# Substitutions in a nanobody against an addiction module antitoxin

The target was an addiction module antitoxin from Campylobacterales.

Target sequence: MLDIYYENSFKADYKKLVKQGFDIDLLSTAIEYLINKIELPKKYKNHSLTGSFKGYFDCHLKPDCVLIYKIENNTLYLVRIGSHSNLFKSYK

Starting nanobody, numbered sequentially along the chain: QLQLVESGGGLVQAGGSMRLSCAASGSIATSTMGWHRQAPGKQRELVAAIQLFMTNYDDSVKGRFTISRDNTKNTVYLQMNSLKVEDTAVYYCARRTRSRSGSYYWGQGTQVTVSS

Computed backbone of the complex, before any changes:
């Protein structure tokens, strides 16, 4: 089972989503797959990122909510969470 | 089926410290876990909760109690410092269900008694 590390950017993103009524079970389900090293089902559209985010992954918790993460040194790093448009603005 | 087993309770003098443990039979990494307590003649009340990196505390225990967890051991802890007689209660470990009802799975409880 992987360890979990919460990046400060993820913490800020997550707090905003919780205030907006985000269904935390969507995130919990995805994290359970990842920490147990089980391939995410196809509905998550999991894929590797390029450019400045090489080594990171994007998965869709729902159509308008993505999780950005990486796995390194037996640790799941949670990097960002939020709408596709908001995350694109932040990471151009 | 998730099982929760509390331990570490007992008798302690006021001003003392105690650490409670809650061993879960399954993963708690993404669960909302908490400690509740019930004093004689009172309703069960939330003391502390943890979800991912977020913690919250009842005002009566802020600065004195710390909730934490070890996901590799499937264990939740409650470190209780500067204990007061009014902290005397049965302490229960709880996991909030994922159902929209907001139900809990409960442990059997562990008695904490603070003597003056």
């Amino acid at each position: 089972m992987l360890d979990i590390y919460y990046e400060n950017s993820f913490k800020a993103d997550y707090k905003k989503l919780v205030k907006q009524g985000f269904d935390i079970d969507l995130l919990s389900t995805a994290i359970e797959y990842l920490i147990n090293k089980i391939e995410l089902p196809k509905k998550y559209k999991n894929h590797s990122l390029t450019g400045s985010f090489k080594g990171y992954f994007d998965c869709h918790l729902k159509p308008d909510c993505v999780l950005i993460y990486k796995i390194e040194n037996n640790t799941l790093y949670l990097v960002r969470i939020g709408s596709h448009s908001n995350l694109f603005k932040s990471y151009k | 089926q998730l099982q929760l087993v509390e331990s570490g309770g007992g008798l302690v003098q006021a001003g003392g410290s105690m650490r409670l443990s809650c061993a879960a039979s399954g993963s708690i990494a993404t669960s909302t876990m908490g400690w509740h307590r019930q004093a004689p003649g009172k309703q069960r009340e939330l003391v502390a909760a943890i979800q991912l990196f977020m913690t919250n505390y009842d005002d009566s225990v802020k600065g004195r109690f710390t909730i934490s967890r070890d996901n590799t051991k499937n264990t939740v802890y409650l470190q209780m410092n500067s204990l007061k007689v009014e902290d005397t209660a049965v302490y229960y470990c709880a996991r909030r269900t994922r159902s929209r009802s907001g139900s809990y799975y409960w442990g059997q409880g562990t008695q904490v008694t603070v003597s003056s």

None of these binders was made or assayed, so all structures and binding effects are predictions.

## 1. p.Phe53Trp and p.Arg98Tyr

Binder Phe53, in CDR2, lay against target Tyr6, Phe10, Lys11, Tyr14 and Lys15, while Arg98, in CDR3, met target Asp25. The bottom line was far poorer predicted binding, so the parent sequence (the best so far) was kept. No reliable pose emerged to show which substitution mattered.

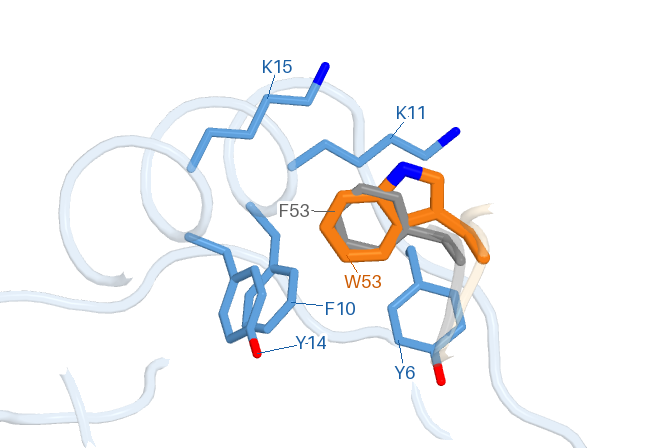
p.Phe53Trp is shown near target Tyr6, Phe10 and Tyr14, with the old side chain gray, the new one orange and target residues blue. Here and below, any dashes link polar atoms that lie close in one sampled model; only those that persist from model to model count as bonds in the text.

## 2. p.Phe53Lys and p.Arg98Gln

The same ring became a charged chain, and the arginine beside target Asp25 a neutral amide. Of the two sequences, the parent was predicted to bind far better. The variant could not be placed reliably; perhaps charge suited the partly aromatic surface poorly.

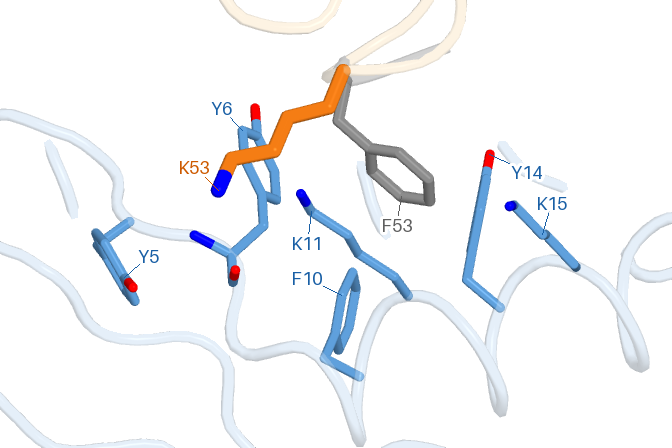
p.Phe53Lys is laid onto the parent's pose, near target Tyr6, Lys11 and Tyr14.

## 3. p.Ser27Lys and p.Gln51Asp

Binder Ser27, in CDR1, grazed target Met1 and Glu32, and Gln51, in CDR2, hydrogen-bonded to target Tyr14. The variant was modelled as a severely compromised binder. Its pose was too uncertain to explain why.

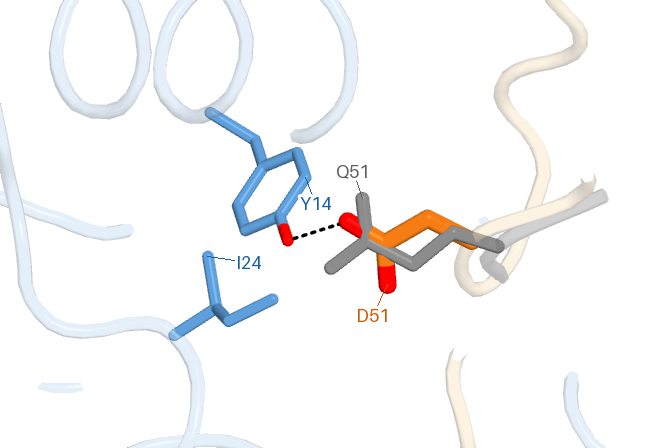
p.Gln51Asp appears with target Tyr14 and Ile24.

## 4. p.Leu52Val and p.Arg98Ala

Binder Leu52, in CDR2, rested on target Tyr6 and Tyr14, and Arg98 on target Asp25. Shortening both rendered the binder far less sticky in the prediction. No dependable pose remained, possibly because the smaller side chains lacked reach.

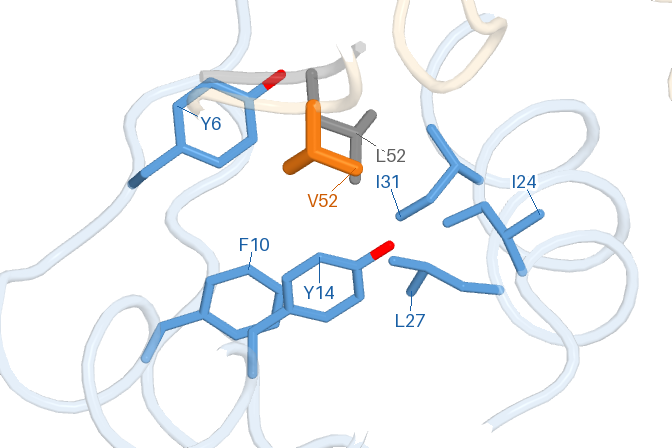
p.Leu52Val appears with target Tyr6, Tyr14, Leu27 and Ile31.

## 5. p.Leu52Met and p.Phe53Tyr

Both original CDR2 residues touched target Tyr6 and Tyr14. The computed result was poorer binding. Met52 additionally reached target Leu27 and Ile31, while Tyr53 hydrogen-bonded to the target's Lys11 backbone but lost its Phe10 and Lys15. Accommodating the hydroxyl may have cost useful packing, though neither substitution was isolated.

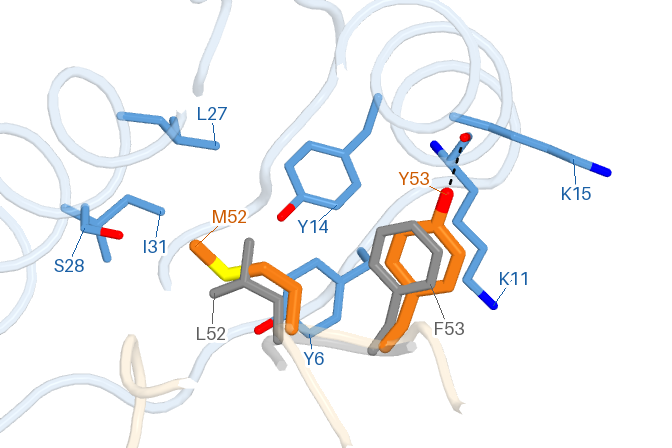
p.Leu52Met and p.Phe53Tyr appear with target Tyr6, Lys11, Tyr14 and Leu27.

## 6. p.Ser27Lys

This design changed only the serine that brushed target Met1 and Glu32. Between parent and variant, the parent was the better predicted binder. Lys27 settled against target Met1 without pairing with Glu32, so it may have added a flexible, charged chain for little return.

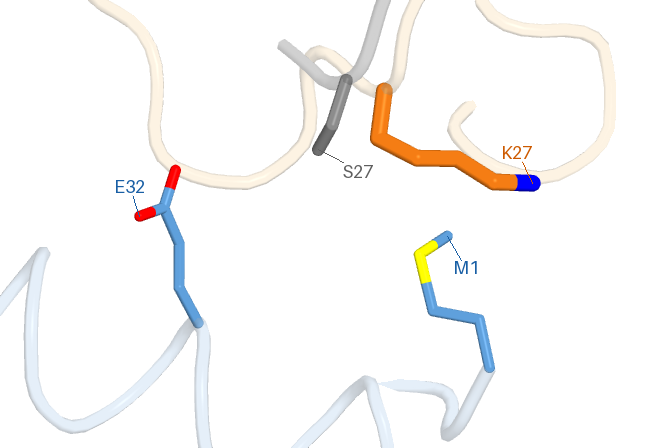
p.Ser27Lys appears with target Met1 and Glu32.

## 7. p.Leu52Phe

An aromatic ring replaced the leucine against target Tyr6 and Tyr14. The variant was modelled as an improved binder and became the parent sequence. Phe52 kept both tyrosines and extended to Leu27, Ser28 and Ile31 on a target helix, while binder Arg98 gained a salt bridge to target Glu32. The broad, rigid ring probably filled this largely hydrophobic space more completely.

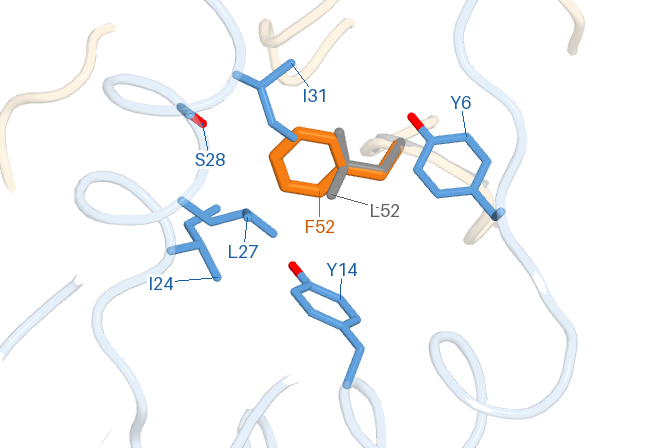
p.Leu52Phe appears with target Tyr6, Tyr14, Leu27, Ser28 and Ile31.

## 8. p.Gln51Leu and p.Arg100Val

Binder Gln51 hydrogen-bonded to target Tyr14 and touched Ile24; Arg100, in CDR3, skimmed target Asp23. These hydrophobic replacements were predicted to leave the binder far less sticky. The pose was unresolved, but leucine's side chain cannot hydrogen-bond, which may have contributed.

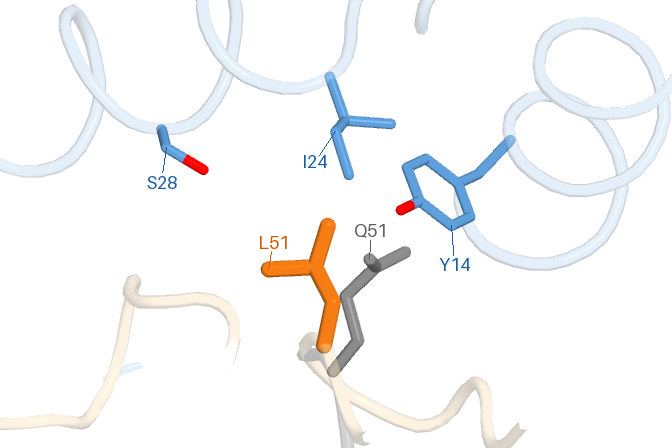
p.Gln51Leu appears with target Tyr14, Ile24 and Ser28.

## 9. p.Phe52Val and p.Phe53Trp

The binder's paired phenylalanines spanned the target's Tyr6 strand and two helices. The predicted verdict was far poorer binding. No trustworthy pose emerged; valine may have been too small, tryptophan too bulky, or both.

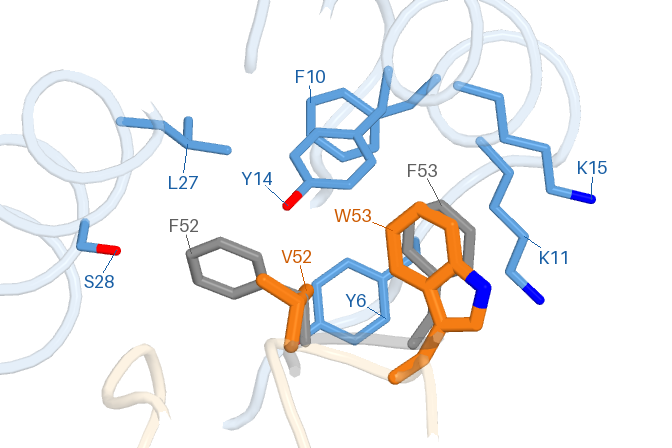
p.Phe52Val and p.Phe53Trp appear with target Tyr6, Phe10, Tyr14 and Leu27.

## 10. p.Arg98Lys

Binder Arg98 lay against target Asp25 and formed a salt bridge with target Glu32. Neither sequence was clearly the better predicted binder, so the parent stayed. Lys98 kept the Asp25 contact without the bridge, suggesting that the bridge was dispensable here.

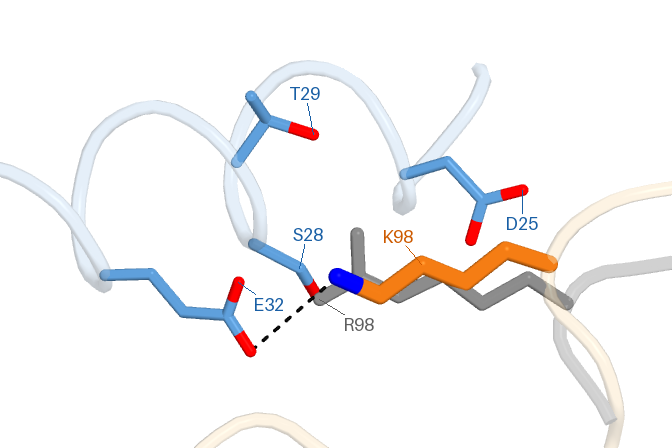
p.Arg98Lys appears with target Asp25 and Glu32.

## 11. p.Thr30Ser

Binder Thr30, in CDR1, nestled against target Ser28, Ile31 and Glu32, making a backbone hydrogen bond to Ser28 and another hydrogen bond to Glu32. The variant behaved computationally as a compromised binder. Ser30 lost both Glu32 interactions, so threonine's methyl group probably supplied packing and oriented the hydroxyl.

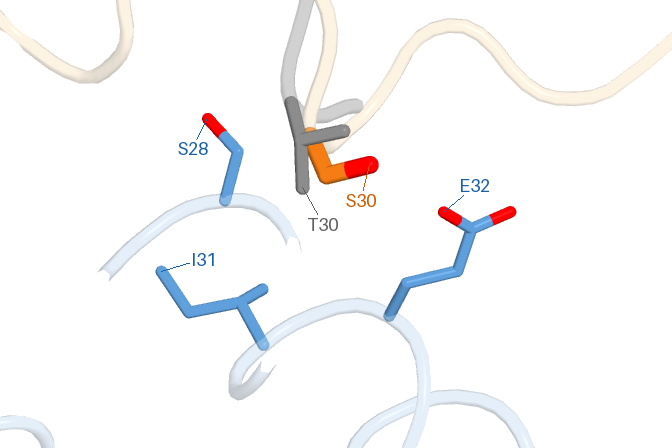
p.Thr30Ser appears with target Ser28, Ile31 and Glu32.

## 12. p.Phe52Ile and p.Phe53Arg

Both binder rings covering target Tyr6 and Tyr14 were replaced. This made the modelled binder far less sticky, with no credible pose. Lost aromatic packing and a positive charge near target Lys11 and Lys15 were plausible causes.

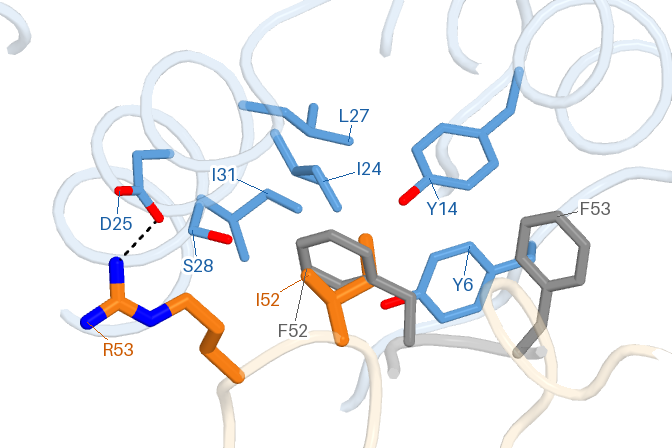
p.Phe52Ile and p.Phe53Arg appear with target Tyr6, Tyr14 and Leu27.

## 13. p.Thr30Tyr and p.Arg98Lys

Binder Thr30 and Arg98 both engaged target Glu32. The upshot was poorer predicted binding. Tyr30 kept threonine's contacts and added target Ile35, while Lys98 only grazed target Asp25. Since p.Arg98Lys alone had changed little, tyrosine or the combination was probably responsible, despite the wider contact.

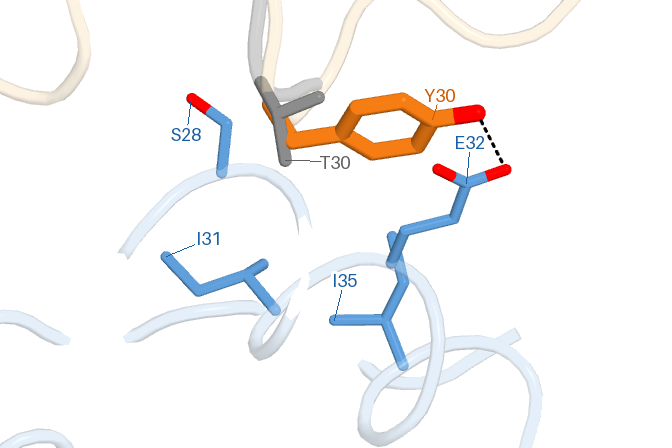
p.Thr30Tyr appears with target Ser28, Ile31, Glu32 and Ile35.

## 14. p.Thr97Val and p.Ser99Gly

Neither original CDR3 residue touched the target consistently. Of the two sequences, the variant was predicted to bind better, and both substitutions were carried forward. Val97 still made no lasting contact, but Gly99 formed a backbone hydrogen bond to target Asp25, which also gained a salt bridge from binder Arg96. Glycine's flexibility may have let the loop approach that carboxylate, although valine could also have reshaped it.

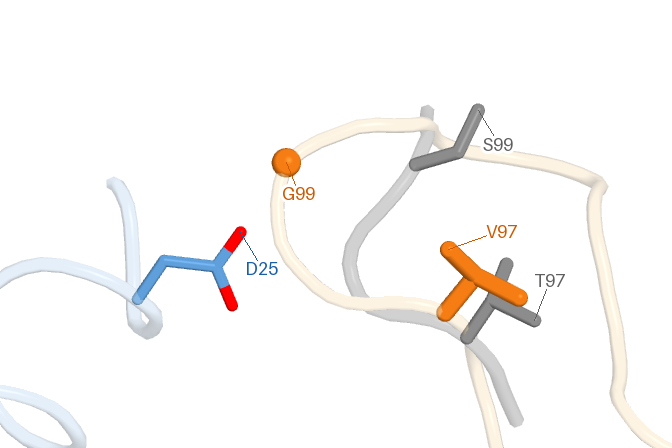
p.Thr97Val and p.Ser99Gly appear with target Asp25.

## 15. p.Phe52Val and p.Arg96Asn

Binder Phe52 filled the space between target Tyr6, Tyr14 and Ile31, and Arg96 paired with target Asp25. The variant was predicted to be a badly compromised binder. It had no settled pose, plausibly because both ring and charge were gone.

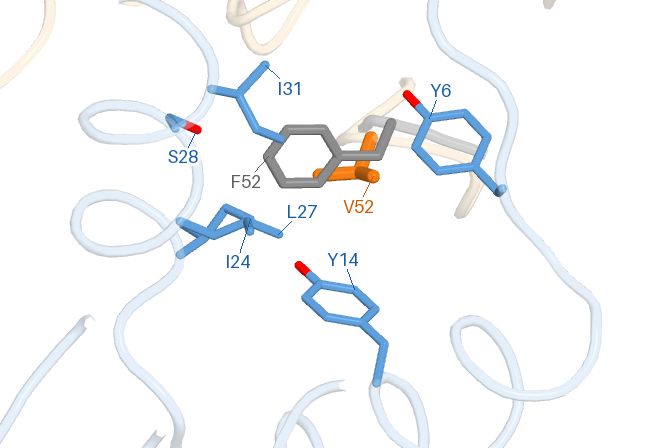
p.Phe52Val appears with target Tyr6, Tyr14, Leu27 and Ile31.

## 16. p.Phe52Ile and p.Arg98Pro

Binder Phe52 occupied that same space, while Arg98 contacted target Asp25, Ser28 and Glu32. The substitutions left the binder far less sticky in the model. Ile52 touched only target Tyr6 and Ile24, Pro98 scarcely reached target Asp25, and binder Gln51 lost its bond to target Tyr14. Isoleucine probably fitted poorly, and proline may have constrained CDR3.

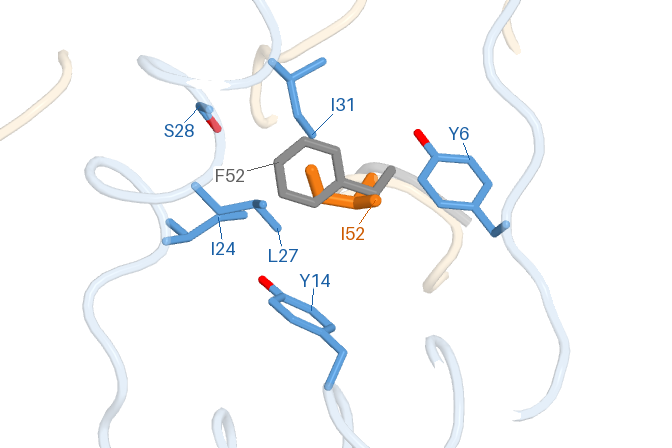
p.Phe52Ile appears with target Tyr6, Tyr14 and Ile24.

## 17. p.Phe52Met and p.Arg98Tyr

The same two binder residues, both touching target Ser28, were changed again. The bottom line was far weaker computed binding. Met52 kept the ring's other partners but lost Ser28, and Tyr98 retained only target Asp25. Losing rigid packing, positive charge or both could explain the decline.

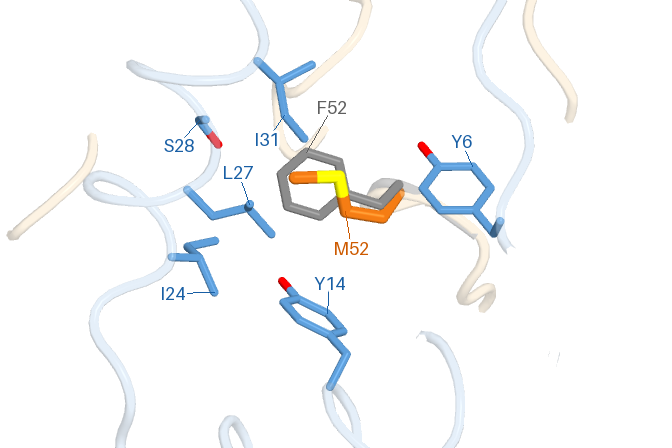
p.Phe52Met appears with target Tyr6, Tyr14, Leu27 and Ile31.

## 18. p.Thr32Asn and p.Arg98Lys

Binder Thr32, in CDR1, brushed target Ile24, while Arg98 met target Asp25, Ser28 and Glu32. The better predicted binder was the variant, which became the parent sequence.

Asn32 made no persistent contact. Lys98 kept the target Asp25 contact and Glu32 salt bridge and hydrogen-bonded to target Thr29. Binder Gln51 left target Tyr14 and Ile24 to hydrogen-bond with Ser28, and binder Phe52 picked up Ile24. Lysine had been neutral in an earlier parent, so the gain may have depended on Asn32 or the altered CDR3.

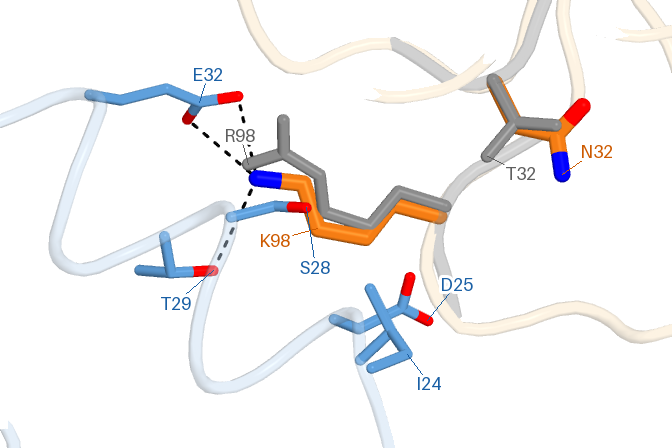
p.Thr32Asn and p.Arg98Lys appear with target Ile24, Asp25, Thr29 and Glu32.

## 19. p.Phe53Leu

Binder Phe53 sat against target Tyr6, Phe10, Lys11 and Tyr14. The variant was modelled as a greatly compromised binder. Leu53 kept those partners, but binder Thr30 and Gln51 lost their hydrogen bonds to target Ser28. Gln51 regained target Ile24, and binder Met54 traded target Lys15 for Val18. The ring may therefore have helped position the whole interface.

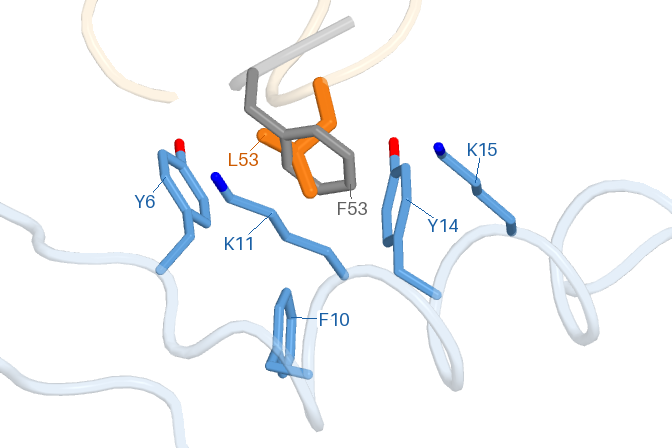
p.Phe53Leu appears with target Tyr6, Phe10, Lys11 and Tyr14.

## What the predictions favored

Design 18 was the best overall, with far better predicted binding than the start and a confidently modelled interface. It carried p.Thr32Asn, p.Leu52Phe, p.Thr97Val, p.Arg98Lys and p.Ser99Gly.

Final sequence: QLQLVESGGGLVQAGGSMRLSCAASGSIATSNMGWHRQAPGKQRELVAAIQFFMTNYDDSVKGRFTISRDNTKNTVYLQMNSLKVEDTAVYYCARRVKGRSGSYYWGQGTQVTVSS

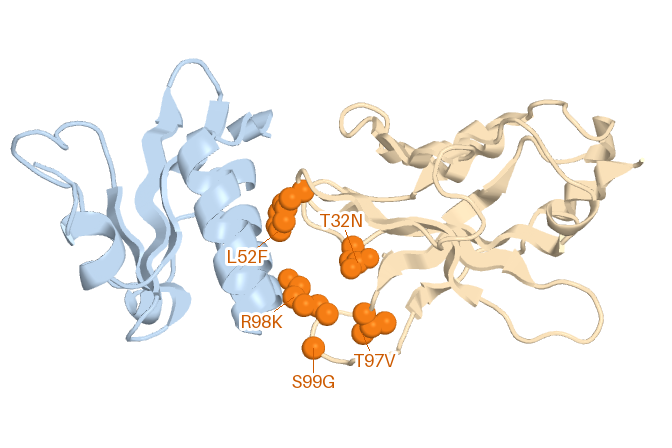
The final complex shows the target in pale blue, the binder in pale orange and side chains differing from the start as orange spheres.

The predictions favored phenylalanines at binder positions 52 and 53, covering the hydrophobic surface around target Tyr6 and Tyr14. Beside them, the best design used Thr30 to hydrogen-bond with target Ser28 and Glu32, and neutral, polar Gln51 to bond with Ser28. In CDR3, positive side chains at 96 and 98 and the Gly99 backbone complemented target Asp25 and Glu32.

The predictions disfavored serine at binder position 30, lysine at 27 and leucine at 53. Paired substitutions also argued, less conclusively, against valine or isoleucine at 52, other replacements of Phe53, tyrosine at 30, aspartate or leucine at 51, and removing the charge at 96 or 98.